Target, a putative zinc ribbon domain-containing protein: MDNTQMKFCQSCAMPLESEELQGTNADGSRNGDYCHYCFVNGNFAKEETMEEMIESCVPFVSKGNPWPDEETARKSMLELFPQLKRWKK

Starting nanobody: QVQLVESGGGLVQAGGSLRLSCAASGFAIYSFAYAWFRRAPGKEREFVAAIEWIIGSTFYTDSVKGRFTISRDHAKNTVSLQMNSLRPEDTAVYYCATNIPRSPDDYWGQGTRVTVSA

Predicted complex (target, then binder):
Amino acid sequence: MDNTQMKFCQSCAMPLESEELQGTNADGSRNGDYCHYCFVNGNFAKEETMEEMIESCVPFVSKGNPWPDEETARKSMLELFPQLKRWKK
Amino acid sequence: QVQLVESGGGLVQAGGSLRLSCAASGFAIYSFAYAWFRRAPGKEREFVAAIEWIIGSTFYTDSVKGRFTISRDHAKNTVSLQMNSLRPEDTAVYYCATNIPRSPDDYWGQGTRVTVSA
Repeated sequence: MDNTQMKFCQSCAMPLESEELQGTNADGSRNGDYCHYCFVNGNFAKEETMEEMIESCVPFVSKGNPWPDEETARKSMLELFPQLKRWKK
Repeated sequence: QVQLVESGGGLVQAGGSLRLSCAASGFAIYSFAYAWFRRAPGKEREFVAAIEWIIGSTFYTDSVKGRFTISRDHAKNTVSLQMNSLRPEDTAVYYCATNIPRSPDDYWGQGTRVTVSA
């Protein structure tokens, strides 16, 4: 059973383990596809490209955990992010 | 809080195999990437392998390629490291680790000891 693999922000891959991490729709209800940093009041909080989002995430995940360096982190996210809802073509 | 718990370490002769396991709870259950690191006596912690949780992309340090395999199990919420053709230089405490995007916090397990005798 495929039971929770897609509980990640479909914009930045942030885990969405609690309702407080979820974004908000225009009517104030929670949006289960996006985190509260990315999706507020029915809109994405920033106009940005996928590559810009990846670059903003790199420093947080490449300081030796989990990725050994920025190049490896960037490569991993360039493989993953195109599959997220926000960035799919 | 996030807890990472490693298991599967032990004593093994060179050429043997061990399988390490890492179980996660809390936020880390759904983190998008997990890694194994190791620290040999008198040395600094070094990267061994990583797996991206969602699509399964894997990355290895050169010295373990072809011998170690990192994998994940979505149903059990675990990450494993299959270590084959073990060598004395693989002797170390092995740590499971993760980080969350947009957060400065990182998470490490307590470690599991692997000893490879000649």

The site combines hydrophobic helix residues of the target (F60, V61, M77, L80) with two loop regions, one around F8 to E17 and the other from G64 to P68. The nanobody meets it with all three binding loops (CDRs) and part of its framework.

Numbering runs sequentially along each chain, not by an antibody scheme, and every replacement is in the binder. All structures and outcomes here are computed by a model, not measured.

Step 1 makes A33V, R102Q and P104D. In CDR1, A33 rests against target P66 and W67. In CDR3, R102 meets target C12, Y37 and M53, while P104 grazes target F60. What happens to binding?

Prediction: It likely drops sharply, and the starting design stays. The model cannot place this variant reliably, so no contacts show which replacement is responsible.

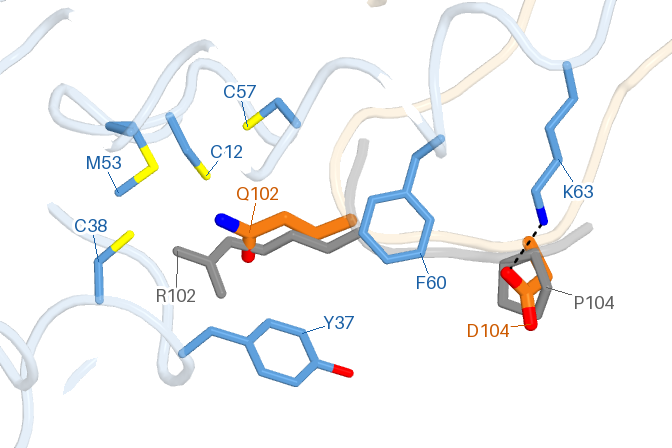
R102Q and P104D near target Y37, M53 and F60, with old side chains gray, new ones orange and target residues blue. Only one of the repeated predictions is pictured each time, with dashes for its possible hydrogen bonds; the description keeps to bonds found in a majority of the models.

Step 2 makes F32Y, P101M and S103E. F32 in CDR1 sits among target F8, A13, V61, M77 and L80. In CDR3, P101 only skims target C12 to P15 and V61, and S103 skims target F60. Would you expect a stronger or weaker binder?

Prediction: Stronger, and all three replacements carry forward. Y32 hydrogen bonds to target W67 and S76, M101 nestles against target M14, C57 and M77, and E103 hydrogen bonds to target Y37. Tyrosine plausibly adds a polar anchor while flexible methionine fills hydrophobic space, though their contributions cannot be separated.

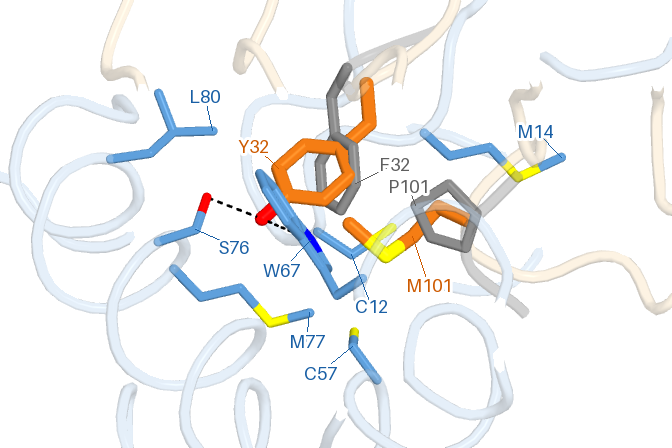
F32Y and P101M with target M14, C57, W67, S76 and M77.

Step 3 makes Y30D and E103S. Y30 in CDR1 lies against target M6 and E17, while E103 contacts target M14 and Y37. Does this pair reduce binding?

Prediction: Yes, greatly. D30 sits by target P15 and E17, and S103 gives up the hydrogen bond to target Y37. Repulsion between the new aspartate and target E17 is a likely contributor.

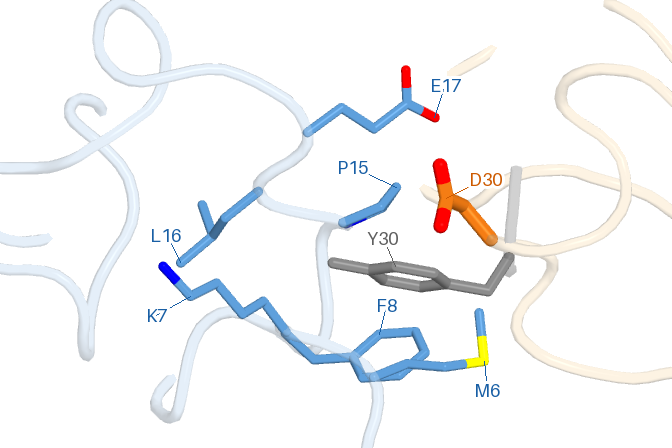
Y30D with target M6, P15 and E17.

Step 4 makes I54V, S57H and R102M. In CDR2, I54 touches target F8 and L80, and S57 hydrogen bonds to target E79. R102 lies along target C12, M14 and Y37. Before this goes on the order sheet, does it hurt binding?

Prediction: Yes, binding is expected to suffer badly. No dependable bound arrangement emerges, leaving the cause open.

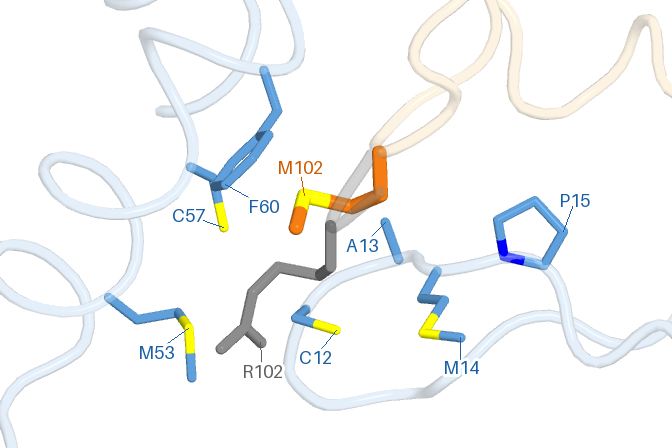
R102M with target C12, M14 and F60.

Step 5 makes S31G and S57T. S31 in CDR1 brushes target F8 and P15, and S57 hydrogen bonds to target E79. What happens to binding in this variant?

Prediction: It likely goes up, and this becomes the best design so far. G31 has no lasting contact and T57 hardly reaches target E79, so their own contacts do not explain the gain. The effect may be indirect: binder Y32 and M101 both gain contact with target A13, and M101 also reaches target F60, although some other contacts are lost.

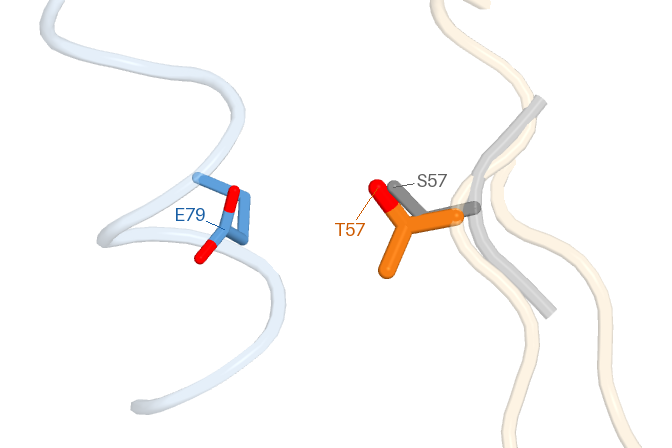
S57T beside target E79.

Step 6 makes A35Y, E103D and D106P. A35 in CDR1 sits against target P66, while E103 and D106 in CDR3 now only graze target F60 and N65, respectively. Would you call the result stronger or weaker?

Prediction: Much weaker, with no convincing placement on the target. Tyrosine may be too large for the alanine's space, or proline may distort CDR3.

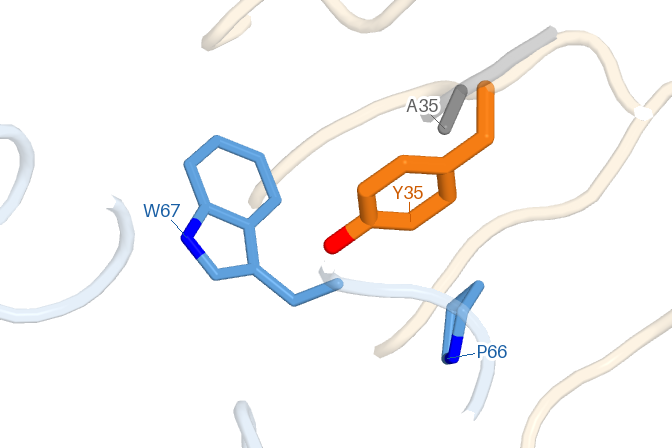
A35Y with target P66 and W67.

Step 7 makes Y30M, A50I and N99Y. Y30 touches target M6, P15 and E17, and A50 in CDR2 touches target W67. N99 in CDR3 hydrogen bonds to the target backbone at F60 and N65. Do these replacements reduce binding?

Prediction: No, modelled binding roughly holds, and the best design so far is unchanged. M30 meets target M6 and F8, and I50 stays on target W67. Y99 hydrogen bonds to the backbone of target C57 and leans on P59, P66 and W67 there. New contacts seem to offset lost ones.

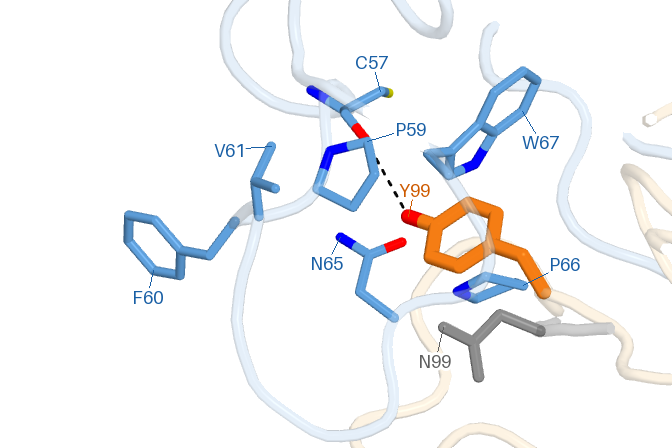
N99Y with target C57, P59, P66 and W67.

Step 8 makes A50Y and D106A. A50 adjoins target W67, and D106 lightly touches target N65. Before ordering this pair, should we expect it to hurt binding?

Prediction: Yes, binding suffers. Y50 keeps target W67 and adds a hydrogen bond to target S76, but binder F59 loses target W67 and binder A33 loses target P66. Those two losses also occurred with I50 at no net cost, so the lost backbone hydrogen bond from binder T98 to target N65 may matter more.

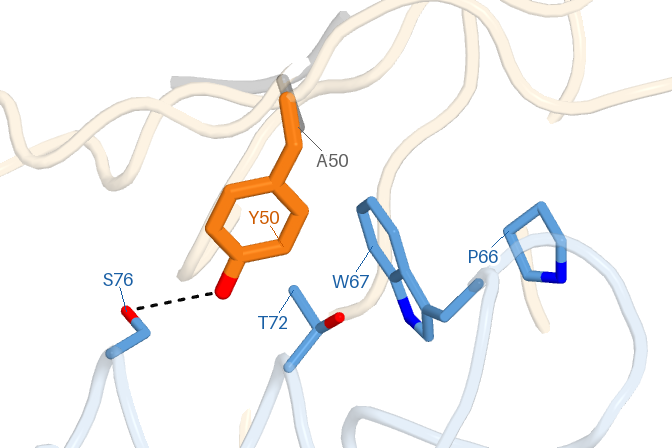
A50Y with target W67 and S76.

Step 9 makes F27Y and A33Y in CDR1. F27 skims target E17, and A33 fits against target P66 and W67. What happens to binding?

Prediction: It likely goes down. Y27 settles against target E17, and Y33 reaches target V61, W67 and P68. Meanwhile binder Y32 loses target W67 and binder A35 loses target P66, suggesting that the large ring at 33 displaces its neighbours.

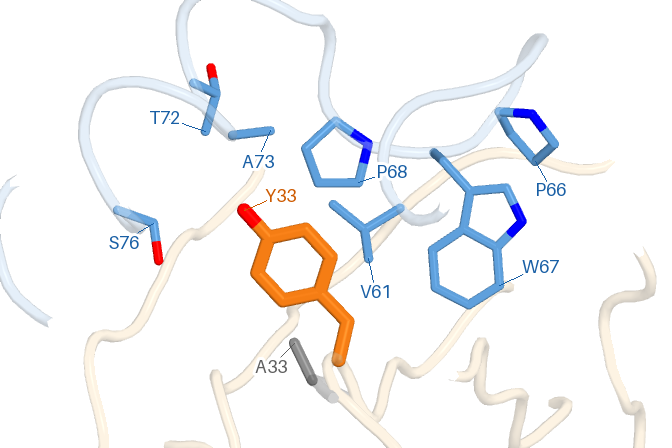
A33Y with target V61, P66, W67 and P68.

Step 10 makes A33V and F59I. A33 contacts target P66 and W67, and F59 in CDR2 spans target W67, T72, K75 and S76. Is the result a stronger or weaker binder?

Prediction: Far weaker. V33 retains only target W67, I59 retains only target T72, and hydrogen bonds to target N65 disappear. Isoleucine probably cannot cover the helix as a flat ring does, and valine may crowd the target loop.

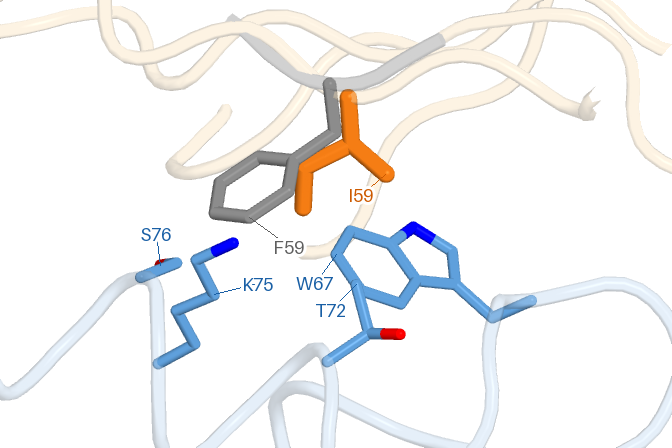
F59I with target W67, T72, K75 and S76.

Step 11 makes Y32D and F59L. Y32 lies among target A13, V61, W67, M77 and L80 and hydrogen bonds to target S76. F59 covers target W67 and the adjacent helix. Does this reduce binding?

Prediction: Yes, severely, and the model finds no reliable way to seat the binder. Burying a charge in hydrophobic surroundings is probably costly, though the ring at 59 is removed too.

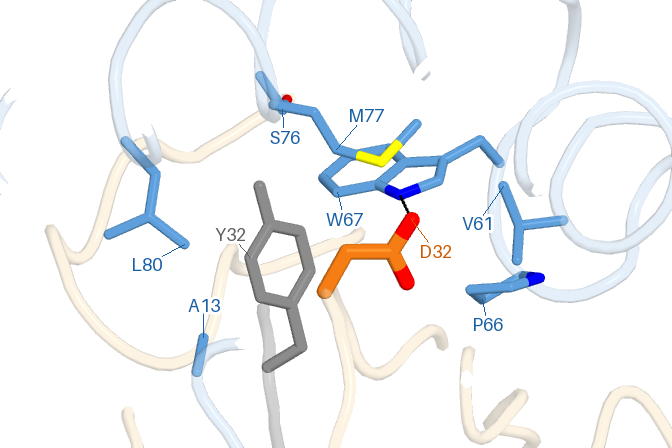
Y32D with target V61, W67, S76, M77 and L80.

Step 12 makes F59Y and M101V. F59 rests on target W67, T72, K75 and S76, and M101 reaches target A13, M14, C57, F60 and M77. Before this is ordered, does it hurt binding?

Prediction: Yes, computed binding falls. Y59 keeps the ring's contacts and adds a hydrogen bond to the backbone of target S76, whereas V101 no longer reaches target F60 or M77. The shorter side chain at 101 is the likelier cause.

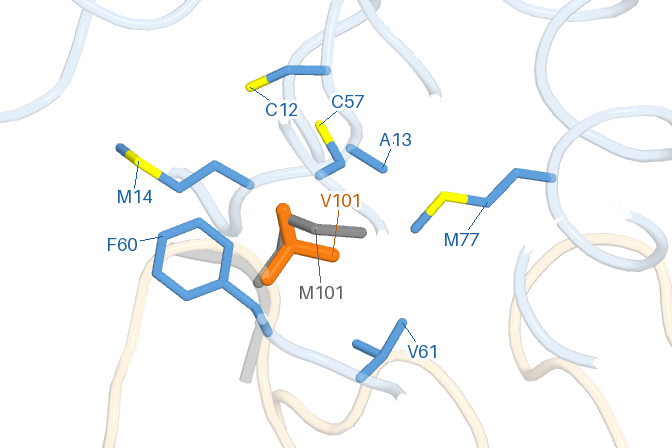
M101V with target M14, C57, F60 and M77.

Step 13 makes Y32F and M101V. The Y32 hydroxyl bonds to target S76, and M101 bridges from target A13 and M14 to C57, F60 and M77. What happens to binding here?

Prediction: It likely declines. F32 keeps the hydrophobic contacts without the hydrogen bond, and V101 again falls short of target F60 and M77. The repeat suggests that reach matters at 101, although the missing hydroxyl may contribute.

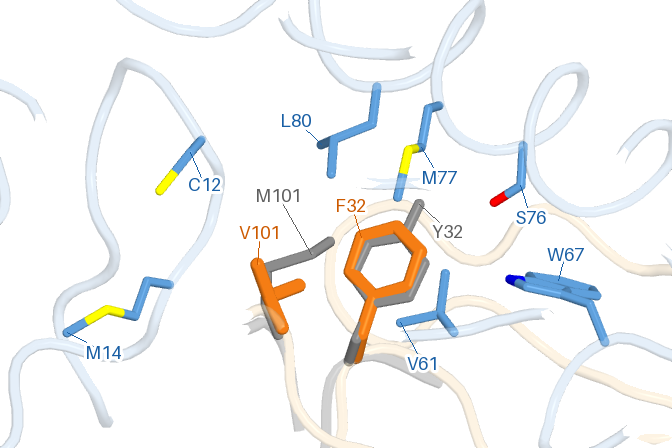
Y32F and M101V with target M14, W67, S76 and M77.

Step 14 makes A33P, N99G and M101V. A33 touches target P66 and W67, N99 bonds to the target backbone at F60 and N65, and M101 fills the space around target M14, C57 and M77. Would binding be stronger or weaker?

Prediction: Much weaker. P33 keeps the alanine's partners, but G99 loses the hydrogen bonds and V101 holds only target C57. CDR3 probably suffers from losing polar anchoring and hydrophobic contact together.

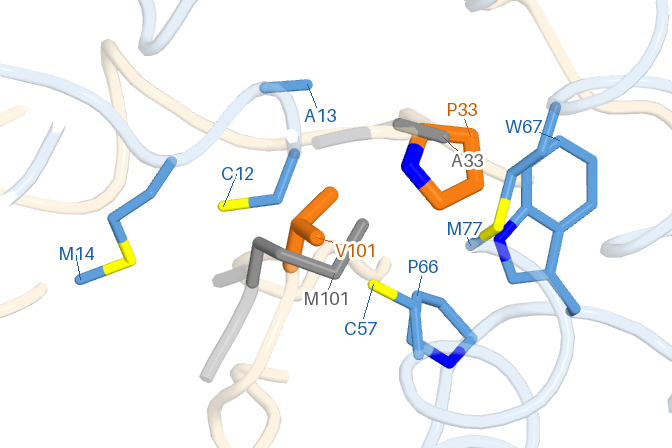
M101V and A33P with target C57, P66, W67 and M77.

Step 15 makes E52D, T98V and Y107N. E52 in CDR2 lies against target W67, and T98 and Y107 in CDR3 both make backbone hydrogen bonds to target N65. Do these changes reduce binding?

Prediction: Yes, by a wide margin. D52 only grazes target L80, neither V98 nor N107 keeps its bond, and binder Y32 loses its hydrogen bond to target S76. Side chains can hold a backbone in position, so a shift in CDR3 is one plausible explanation.

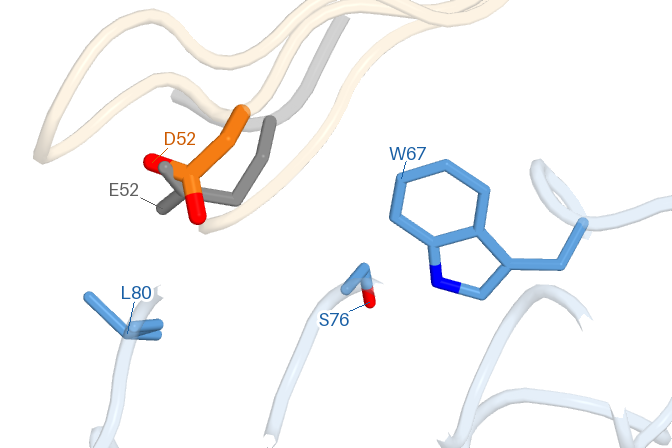
E52D with target W67, S76 and L80.

Step 16 makes I55L and A97D. I55 in CDR2 meets target E79, L80 and Q83, and A97 at the base of CDR3 skims target N65 and P66. Before it joins an order, does this variant hurt binding?

Prediction: Yes, binding is expected to weaken. L55 keeps the same partners and D97 presses on target P66, which binder A33 no longer touches. A charge beside that nonpolar ring seems the more likely problem.

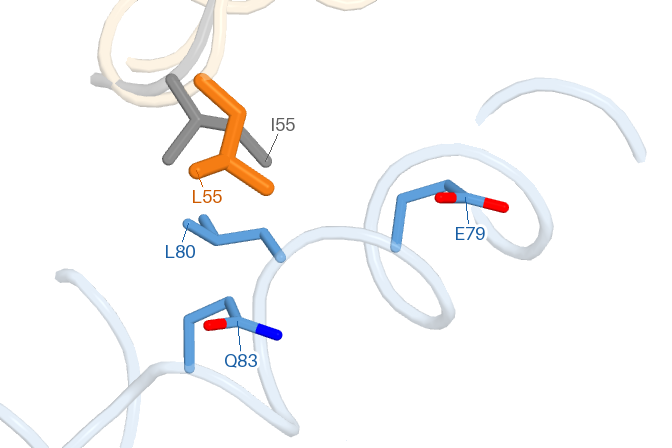
I55L with target E79, L80 and Q83.

Step 17 makes Y30K and R102I. Y30 covers target M6, P15 and E17, and R102 stretches across target C12, M14, Y37 and F60. What happens to binding?

Prediction: It likely goes down. K30 touches only target M6, forming no salt bridge with target E17, and I102 meets just target M14 and L21. Reduced coverage at either position could explain the decline.

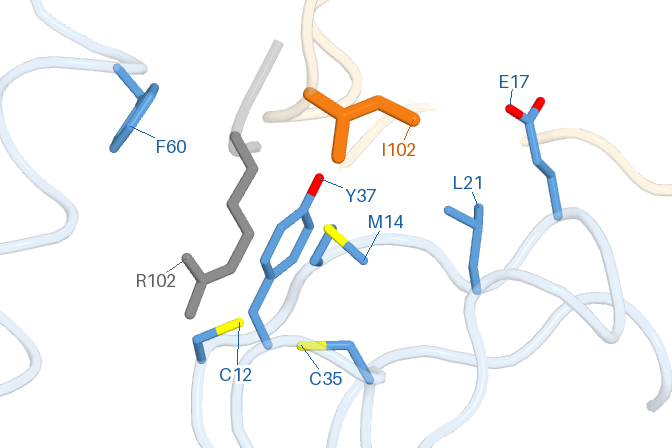
R102I with target C12, M14, L21, Y37 and F60.

The best design overall comes from step 5 and carries S31G, F32Y, S57T, P101M and S103E. It is predicted to bind far better than the start, with moderate confidence in the modelled interface.

Final nanobody: QVQLVESGGGLVQAGGSLRLSCAASGFAIYGYAYAWFRRAPGKEREFVAAIEWIIGTTFYTDSVKGRFTISRDHAKNTVSLQMNSLRPEDTAVYYCATNIMREPDDYWGQGTRVTVSA

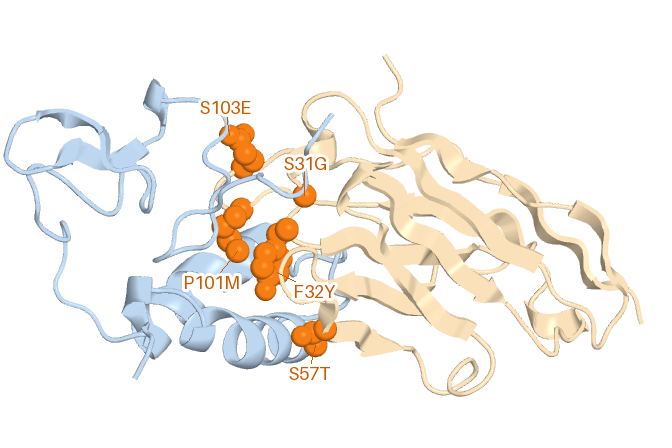
The final complex, with the target pale blue, the binder pale orange and side chains that differ from the start as orange spheres.

Because replacements always come in groups, the preferences at single positions are inferences. At the hydrophobic centre, the predictions favor tyrosine at binder position 32, whose hydroxyl reaches target S76, and a long, flexible methionine at 101, which extends to target F60 and M77. They also favor an aromatic ring at binder 59 over target W67 and the neighbouring helix, hydrophobic side chains at binder 54 and 55 near target L80, and arginine at binder 102.

Along the target's G64 to P68 loop, the predictions favor small alanines at binder 33 and 35, with hydrogen bonds to target N65 from binder T98, N99 and Y107. There is some latitude, since binder M30, I50 and Y99 are tolerated together. They disfavor charge at binder 30, aspartate at 32 or 97, bulk at 33 or 35, and shorter side chains at 59, 101 or 102.